Scientist: A phenylalanine on a strand, among mostly greasy neighbours, marks the site on our target, an antibiotic biosynthesis monooxygenase from Micrococcaceae. The binder is a nanobody, and both chains are numbered sequentially, without an antibody numbering scheme.

The target sequence is MILEHARFTIHPGQEQAFEDAYQRLRGTLLQAPGCRSAQLHRSAEHEGVYLLWVGWDTVAHHTDHFPETDQGKEVIATFAPFLAGADVNHFDAEPL

The starting nanobody is QVKLQQSGGGLVQPGGSLRLSCAASESISGVHIMGWYRQAPGNQRELVATITRDGDAMYADSVKGRFTISRDNAKNTVYLQMNNLEPGDTAVYYCNLRIFDADFGHEDYWGQGTQVTVSS

This is the structural model for those sequences.
Amino acid sequence: MILEHARFTIHPGQEQAFEDAYQRLRGTLLQAPGCRSAQLHRSAEHEGVYLLWVGWDTVAHHTDHFPETDQGKEVIATFAPFLAGADVNHFDAEPL
Amino acid sequence: QVKLQQSGGGLVQPGGSLRLSCAASESISGVHIMGWYRQAPGNQRELVATITRDGDAMYADSVKGRFTISRDNAKNTVYLQMNNLEPGDTAVYYCNLRIFDADFGHEDYWGQGTQVTVSS
């Protein structure tokens, strides 16, 4: 079980449109093979900064398989126009 | 390596119009965004407008209703029509191509920049 930690910086003025787009896509993301959970959070400190937290069975389900699925193609293409930047990392889901 | 060749720009009076063009040296497969950024002296580079492969456009609030981005996929070219220009639009305008990989990582390609000057 892996947690994807995706920190998104959204173009100024596009924040509400991005949030609306996420709400429409959440179901599609959750249908992707190996995806177990998805949550989007606003940064408390910085306008236009978001954390997308996604549970995956393995890193490969996200990095290798997801982009080749219909779900992955749709999610990536929908989010891409909103992104001023992205920083994506993976963590073991089991707490120490 | 893809190259971006810009044309257009120059000096114009307030209320005037200019059209910028940017041609990519090759067609781009996969998820990508083309667009325009601008940078005035002493400021950070800021987004002006973007357009997807399918023609969906996004604009900075400061230019909505005055600027129009478009693209010609057969020519790998993006255009920026700038109307009702104001002194605050004075900047170097950069064409951008952003290509996305599977995990939202991206590479940026930039045009050479063109000066737009709106006389006060």

Colleague: That residue is the target's Phe8. The nanobody's CDR3 reaches it with Phe104, while CDR1 and CDR2 lie against the target's helical stretch from Ile76 to Phe82. All structures and effects here are computed, not measured, and each effect reflects how a model rates the predicted interface.

Scientist: What does G105R+H106F do in CDR3?

Colleague: Predicted affinity is higher. The binder's Gly105 has no steady contact, whereas Arg105 hydrogen bonds to the backbone of the target's Val88. His106 only grazes the target's Ala84, Gly85 and Ala86, while Phe106 rests on Gly85, where the lack of a side chain may leave room for a flat ring. Either mutation could be responsible, and both enter the parent sequence.

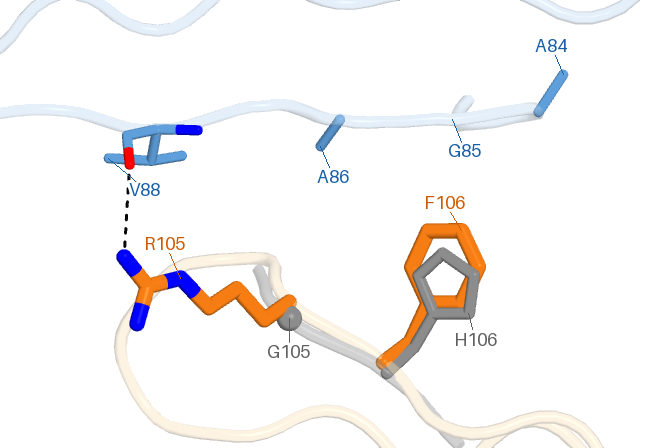
G105R+H106F beside target Ala84, Gly85, Ala86 and Val88, with old side chains gray, new ones orange and target residues blue. In every panel, a dashed line is a polar contact in that particular model; the text counts only contacts that most of the models share.

Scientist: And D103T, in the same loop?

Colleague: Computed binding goes up. Asp103 hydrogen bonds to the target's His62 and touches Val88; Thr103 instead sits against His62 and Thr63. A small, neutral, branched side chain seems to suit this helix better than a charged one. The parent sequence takes Thr103.

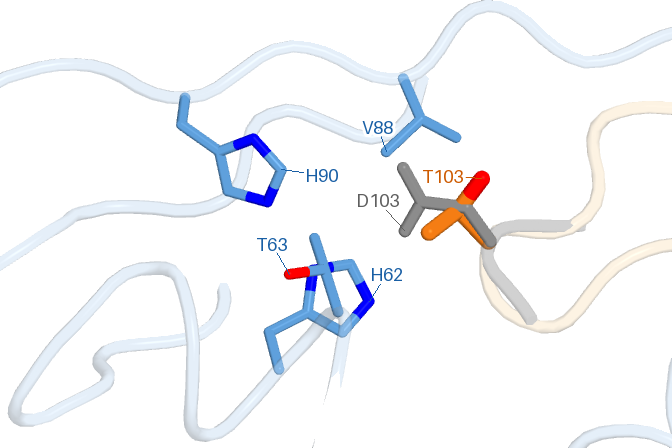
D103T with target His62, Thr63, Val88 and His90.

Scientist: What about adding a hydroxyl with F104Y?

Colleague: Predicted affinity is about the same. Phe104 nestles among the target's Phe8, Val75, Ile76, Phe79 and Leu83, and tyrosine keeps all but Val75. The binder's Phe106 picks up Ala84, while Thr103 loses Thr63. The hydroxyl brings no evident benefit, so Phe104 stays.

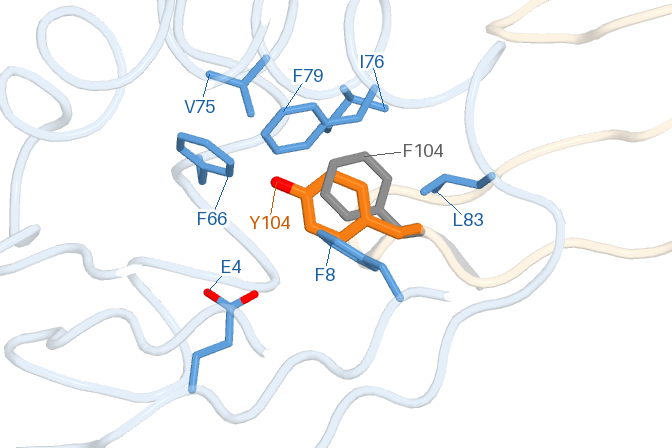
F104Y with target Phe8, Val75, Ile76, Phe79 and Leu83.

Scientist: And a bigger ring, F104W?

Colleague: Again, computed binding hardly moves. Trp104 hydrogen bonds to the target's Glu4 and trades Leu83 for Val88, but the binder's Ala102 and Thr103 lose Pro67 and Thr63, respectively. These changes may cancel, and the parent sequence is unchanged.

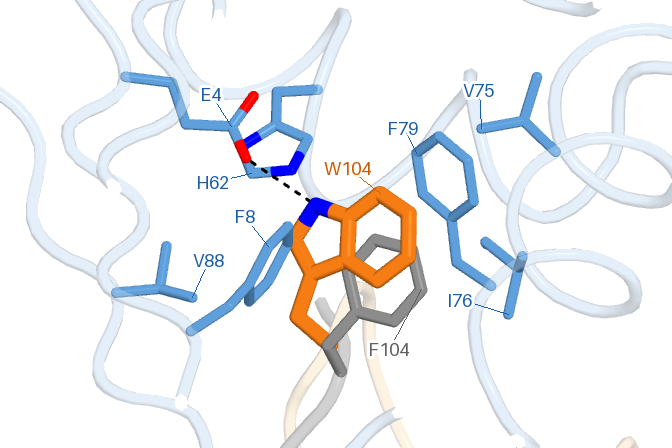
F104W with target Glu4, Phe8, Ile76, Phe79 and Val88.

Scientist: How does T103S compare?

Colleague: It is a predicted loss. Serine touches the target's Val88 but gives up His62 and Thr63. Threonine's extra methyl group probably helps it fit against that helix, and we keep it.

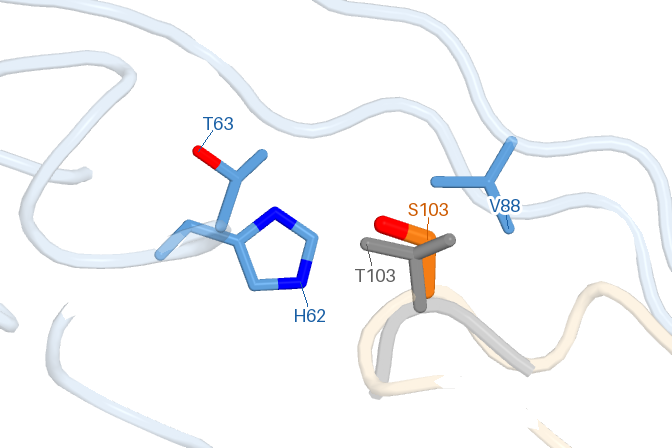
T103S with target His62, Thr63 and Val88.

Scientist: What happens with Y59S+R105W?

Colleague: Predicted affinity is far lower, with no reliable placement of the nanobody. In the parent sequence, the backbone of CDR2's Tyr59 hydrogen bonds to the target's Gln14, and Arg105 to the Val88 backbone. Serine could in principle keep a backbone bond, while tryptophan is a bulky, rigid substitute for arginine, but their effects can't be separated. Neither is kept.

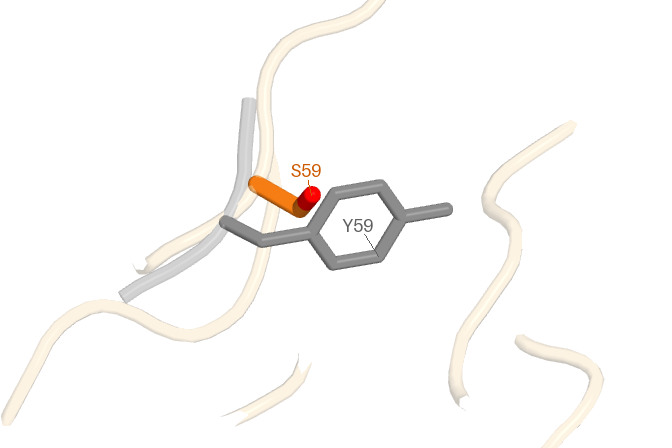
Y59S, with no target residue close enough to be drawn.

Scientist: Suppose we make F106R.

Colleague: That mutant is expected to be a much weaker binder, and the model cannot settle on a complex. A flexible, charged chain is presumably a poor replacement for the ring covering the target's Gly85. Phe106 stays.

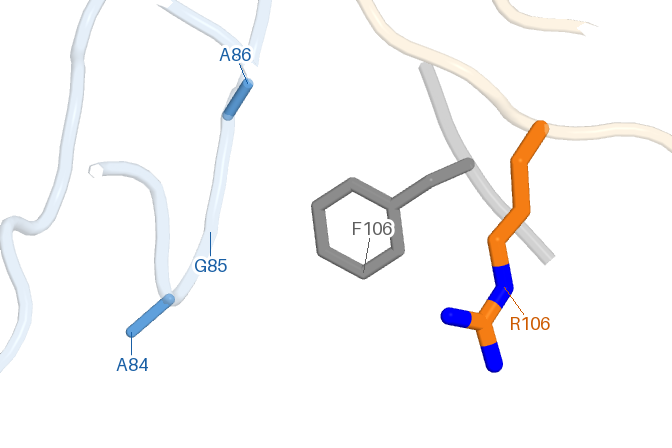
F106R with target Ala84, Gly85 and Ala86.

Scientist: And M58A+F106Q?

Colleague: Computed binding drops sharply. CDR2's Met58 lies against the target's Gln14, Pro81 and Phe82, and Phe106 against Gly85, but neither replacement holds a steady contact. The nanobody shifts: its Ile33 leaves Ala80 and Pro81, and framework Leu47 leaves His11. Its Val31 now reaches Lys73 and Ala77, and its Ala102 backbone bonds to His62, evidently without making up the difference. Both mutations are dropped.

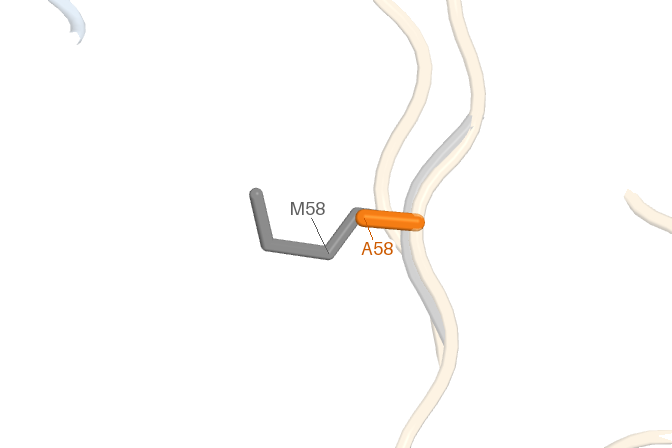
M58A, with the old binder laid onto the new pose and no target residue close enough to be drawn.

Scientist: What about F106L, which stays hydrophobic?

Colleague: It is a large predicted loss, with no dependable binding geometry. Greasiness alone seems insufficient over the target's Gly85, where branched leucine cannot lie flat as a ring can. We keep phenylalanine.

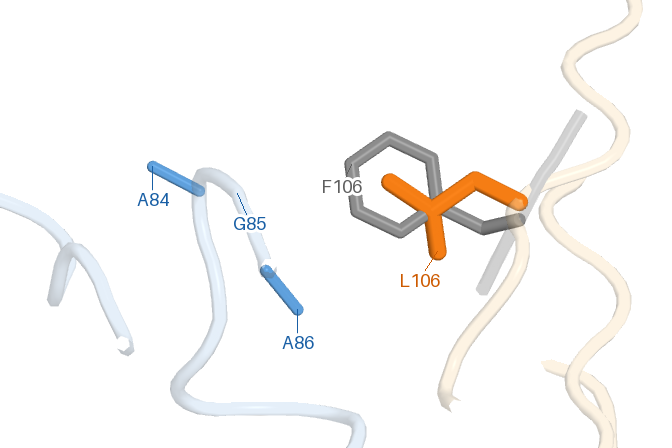
F106L with target Ala84, Gly85 and Ala86.

Scientist: How does F100I+F104M fare in CDR3?

Colleague: Predicted affinity is lower. Ile100 touches the target's Ala80 as Phe100 does, and Met104 keeps Phe8, Ile76, Phe79 and Leu83, losing only Val75. Such similar contacts explain little, though either ring may fill its space better in this loop. Neither mutation is adopted.

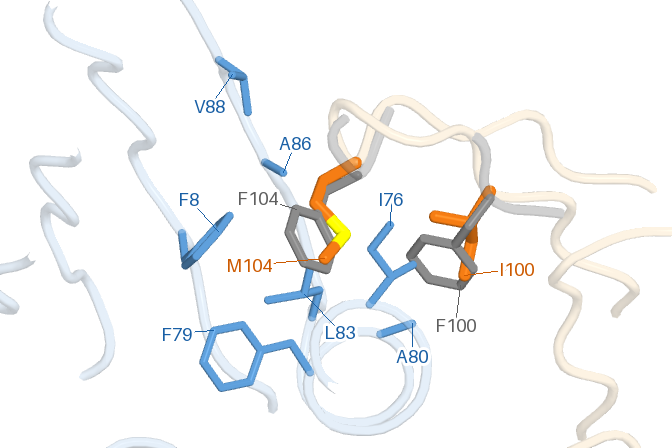
F100I+F104M with target Phe8, Ile76, Phe79, Ala80 and Leu83.

Scientist: And F100Y+T103P+F104K?

Colleague: Computed binding falls a long way, and the nanobody's position becomes uncertain. These mutations alter the residues facing the target's Ala80, His62 and Phe8. Lysine brings charge to a greasy patch and proline constrains the loop, but no single cause is isolated. The parent sequence stands.

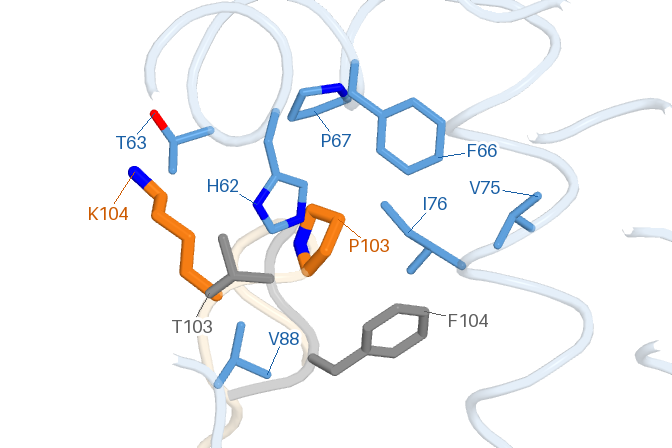
T103P and F104K laid onto the earlier design's pose, with target His62, Thr63, Phe66, Val75 and Ile76.

Scientist: What does I33L+F104V give?

Colleague: We expect a weaker binder. In CDR1, Leu33 keeps the target's Pro81 but loses Ala80. Val104 retains Phe8, Ile76 and Leu83 but not Val75 or Phe79. Although Phe106 gains Ala84, a looser fit at either mutated position could account for the result, and both are discarded.

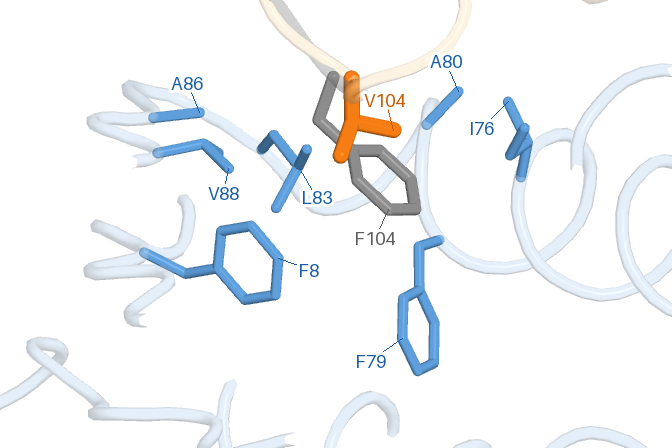
F104V with target Phe8, Ile76, Phe79 and Leu83.

Scientist: What about R98S, at the base of CDR3?

Colleague: Predicted affinity is much lower, and no convincing complex emerges. Arg98 hydrogen bonds to the backbone of the target's Leu83. Serine lacks both its reach and its positive charge, either of which may matter there. Arg98 remains.

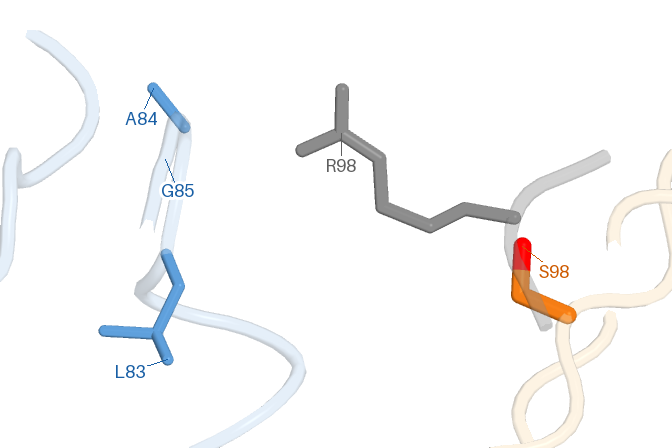
R98S with target Leu83, Ala84 and Gly85.

Scientist: And I33V by itself?

Colleague: That is a predicted gain. Valine touches the target's Ala80 and Pro81 just as isoleucine does, while the binder's Phe106 gains Ala84 and Thr103 loses Thr63. The contacts don't clearly explain it, though a shorter branched side chain may seat more easily on the helix. Val33 joins the parent sequence.

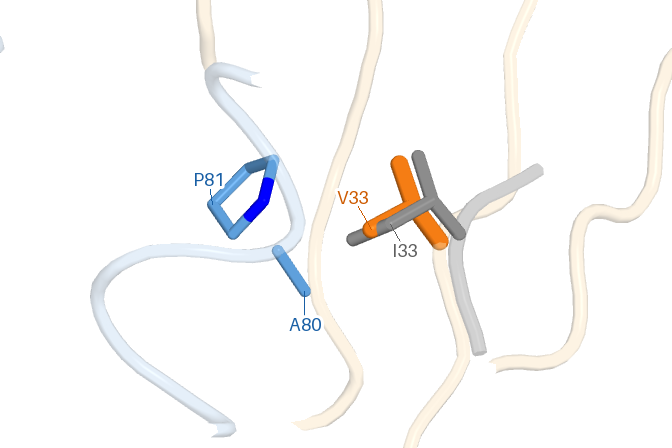
I33V with target Ala80 and Pro81.

Scientist: What if F104G removes that side chain entirely?

Colleague: Computed binding goes down steeply. Phe104 contacts the target's Phe8, Ile76, Phe79 and Leu83, whereas glycine just brushes Leu83 and Ala86. Thr103 also loses Val88, which it touches in the current parent sequence. In this loop, apparently nothing compensates for the missing ring, so the mutation is not kept.

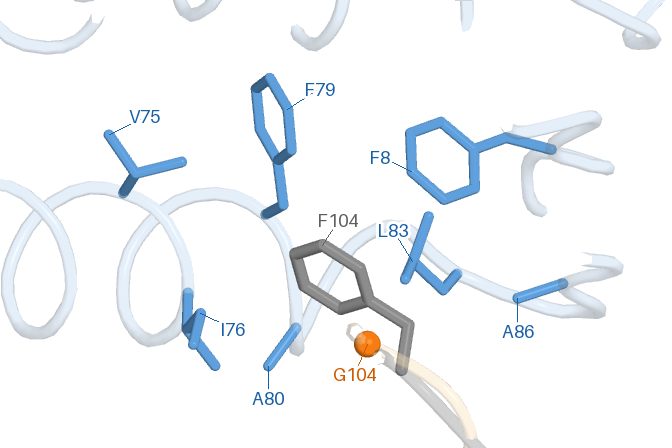
F104G with target Phe8, Ile76, Phe79, Leu83 and Ala86.

Scientist: And the combination R98K+A102G+F104G?

Colleague: This mutant is expected to be a stronger binder, although all the new residues touch the target only lightly. Lys98 lacks arginine's bond to Leu83, Gly102 loosens the contact with Pro67, and Gly104 skims the patch around Phe8. Their neighbours gain: Phe100 reaches the target's Ile76, and Thr103 trades Val88 for Thr63 and a hydrogen bond from its own backbone to His62. Perhaps the glycines let the loop settle differently, though lysine's share is unknown. The cost of F104G clearly depends on its context, and all three mutations enter the parent sequence.

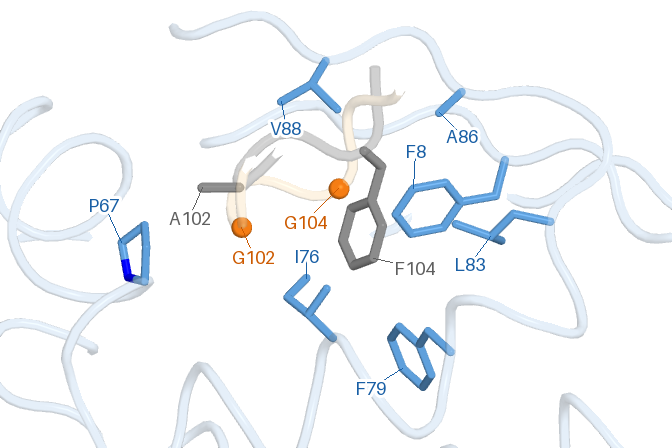
A102G and F104G with target Phe8, Pro67, Ile76, Leu83 and Val88.

Scientist: What does F106Y do now?

Colleague: Predicted affinity is lower. Tyrosine rests on the target's Gly85 and Ala86 like phenylalanine, and adds a hydrogen bond to the Ala84 backbone. The contacts alone don't explain the loss; perhaps the bond fails to repay stripping water from the hydroxyl. Phe106 is retained.

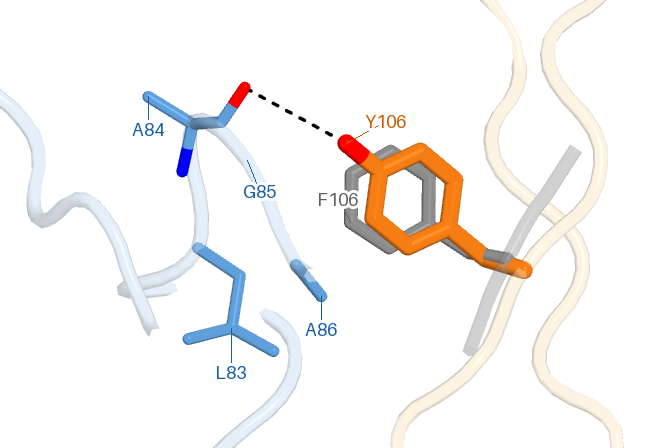
F106Y with target Leu83, Ala84, Gly85 and Ala86.

Scientist: And D101I+G104D+R105L?

Colleague: It is a large predicted loss, leaving no trustworthy arrangement of the pair. Asp101 only grazes the target's Pro67, but Asp104 would bring charge toward the greasy Phe8 patch, and leucine's side chain cannot replace Arg105's bond to the Val88 backbone. Any of the three could contribute, and none is kept.

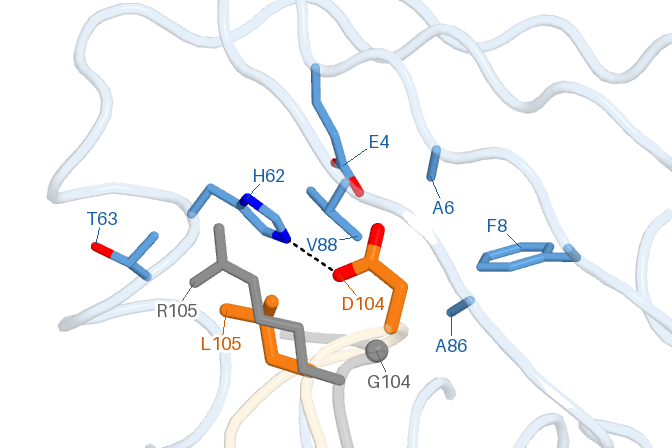
G104D and R105L with target Glu4, Phe8, His62, Ala86 and Val88.

Scientist: Which design comes out best overall?

Colleague: The one carrying I33V+R98K+A102G+D103T+F104G+G105R+H106F. Its predicted affinity is far higher than at the start, and its interface is modelled with confidence.

Its sequence is QVKLQQSGGGLVQPGGSLRLSCAASESISGVHVMGWYRQAPGNQRELVATITRDGDAMYADSVKGRFTISRDNAKNTVYLQMNNLEPGDTAVYYCNLKIFDGTGRFEDYWGQGTQVTVSS

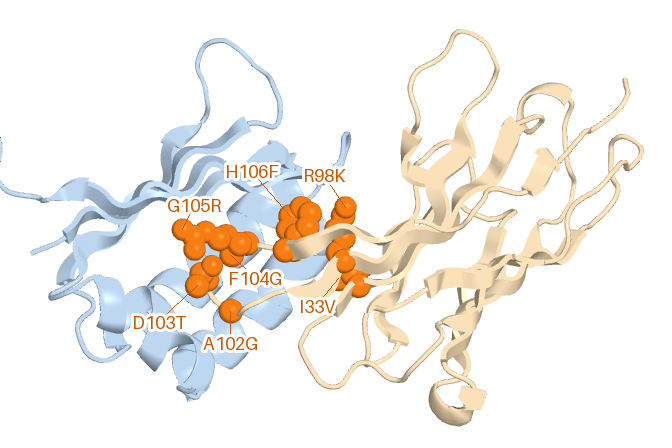
The final complex, with the target pale blue, the binder pale orange and side chains that differ from the start as orange spheres.

Scientist: So what does this target want from a binder?

Colleague: The predictions favor hydrophobic cover for the target's stretch from Ile76 to Phe82, supplied by the binder's Val31, Val33, Met58 and Phe100, with Thr52 against Pro81 and Leu47 against His11. On the target's strand, they favor a plain phenyl ring at binder position 106 over Gly85 and Ala86, alongside Arg105 bonding to the Val88 backbone. Threonine suits position 103, against the target's His62 and Thr63, and position 98 seems to need a long, positive side chain. Position 104 does well with an aromatic ring, or with glycine when Lys98 and Gly102 accompany it.

The predictions argue against serine at 98 or 103, any of the tested replacements for Phe106, and removing the ring at 104 on its own. Charge at 104 also looks unfavorable, though it appears only alongside other mutations. An extra hydrogen bond is not enough reason to expect stronger binding to this largely hydrophobic site.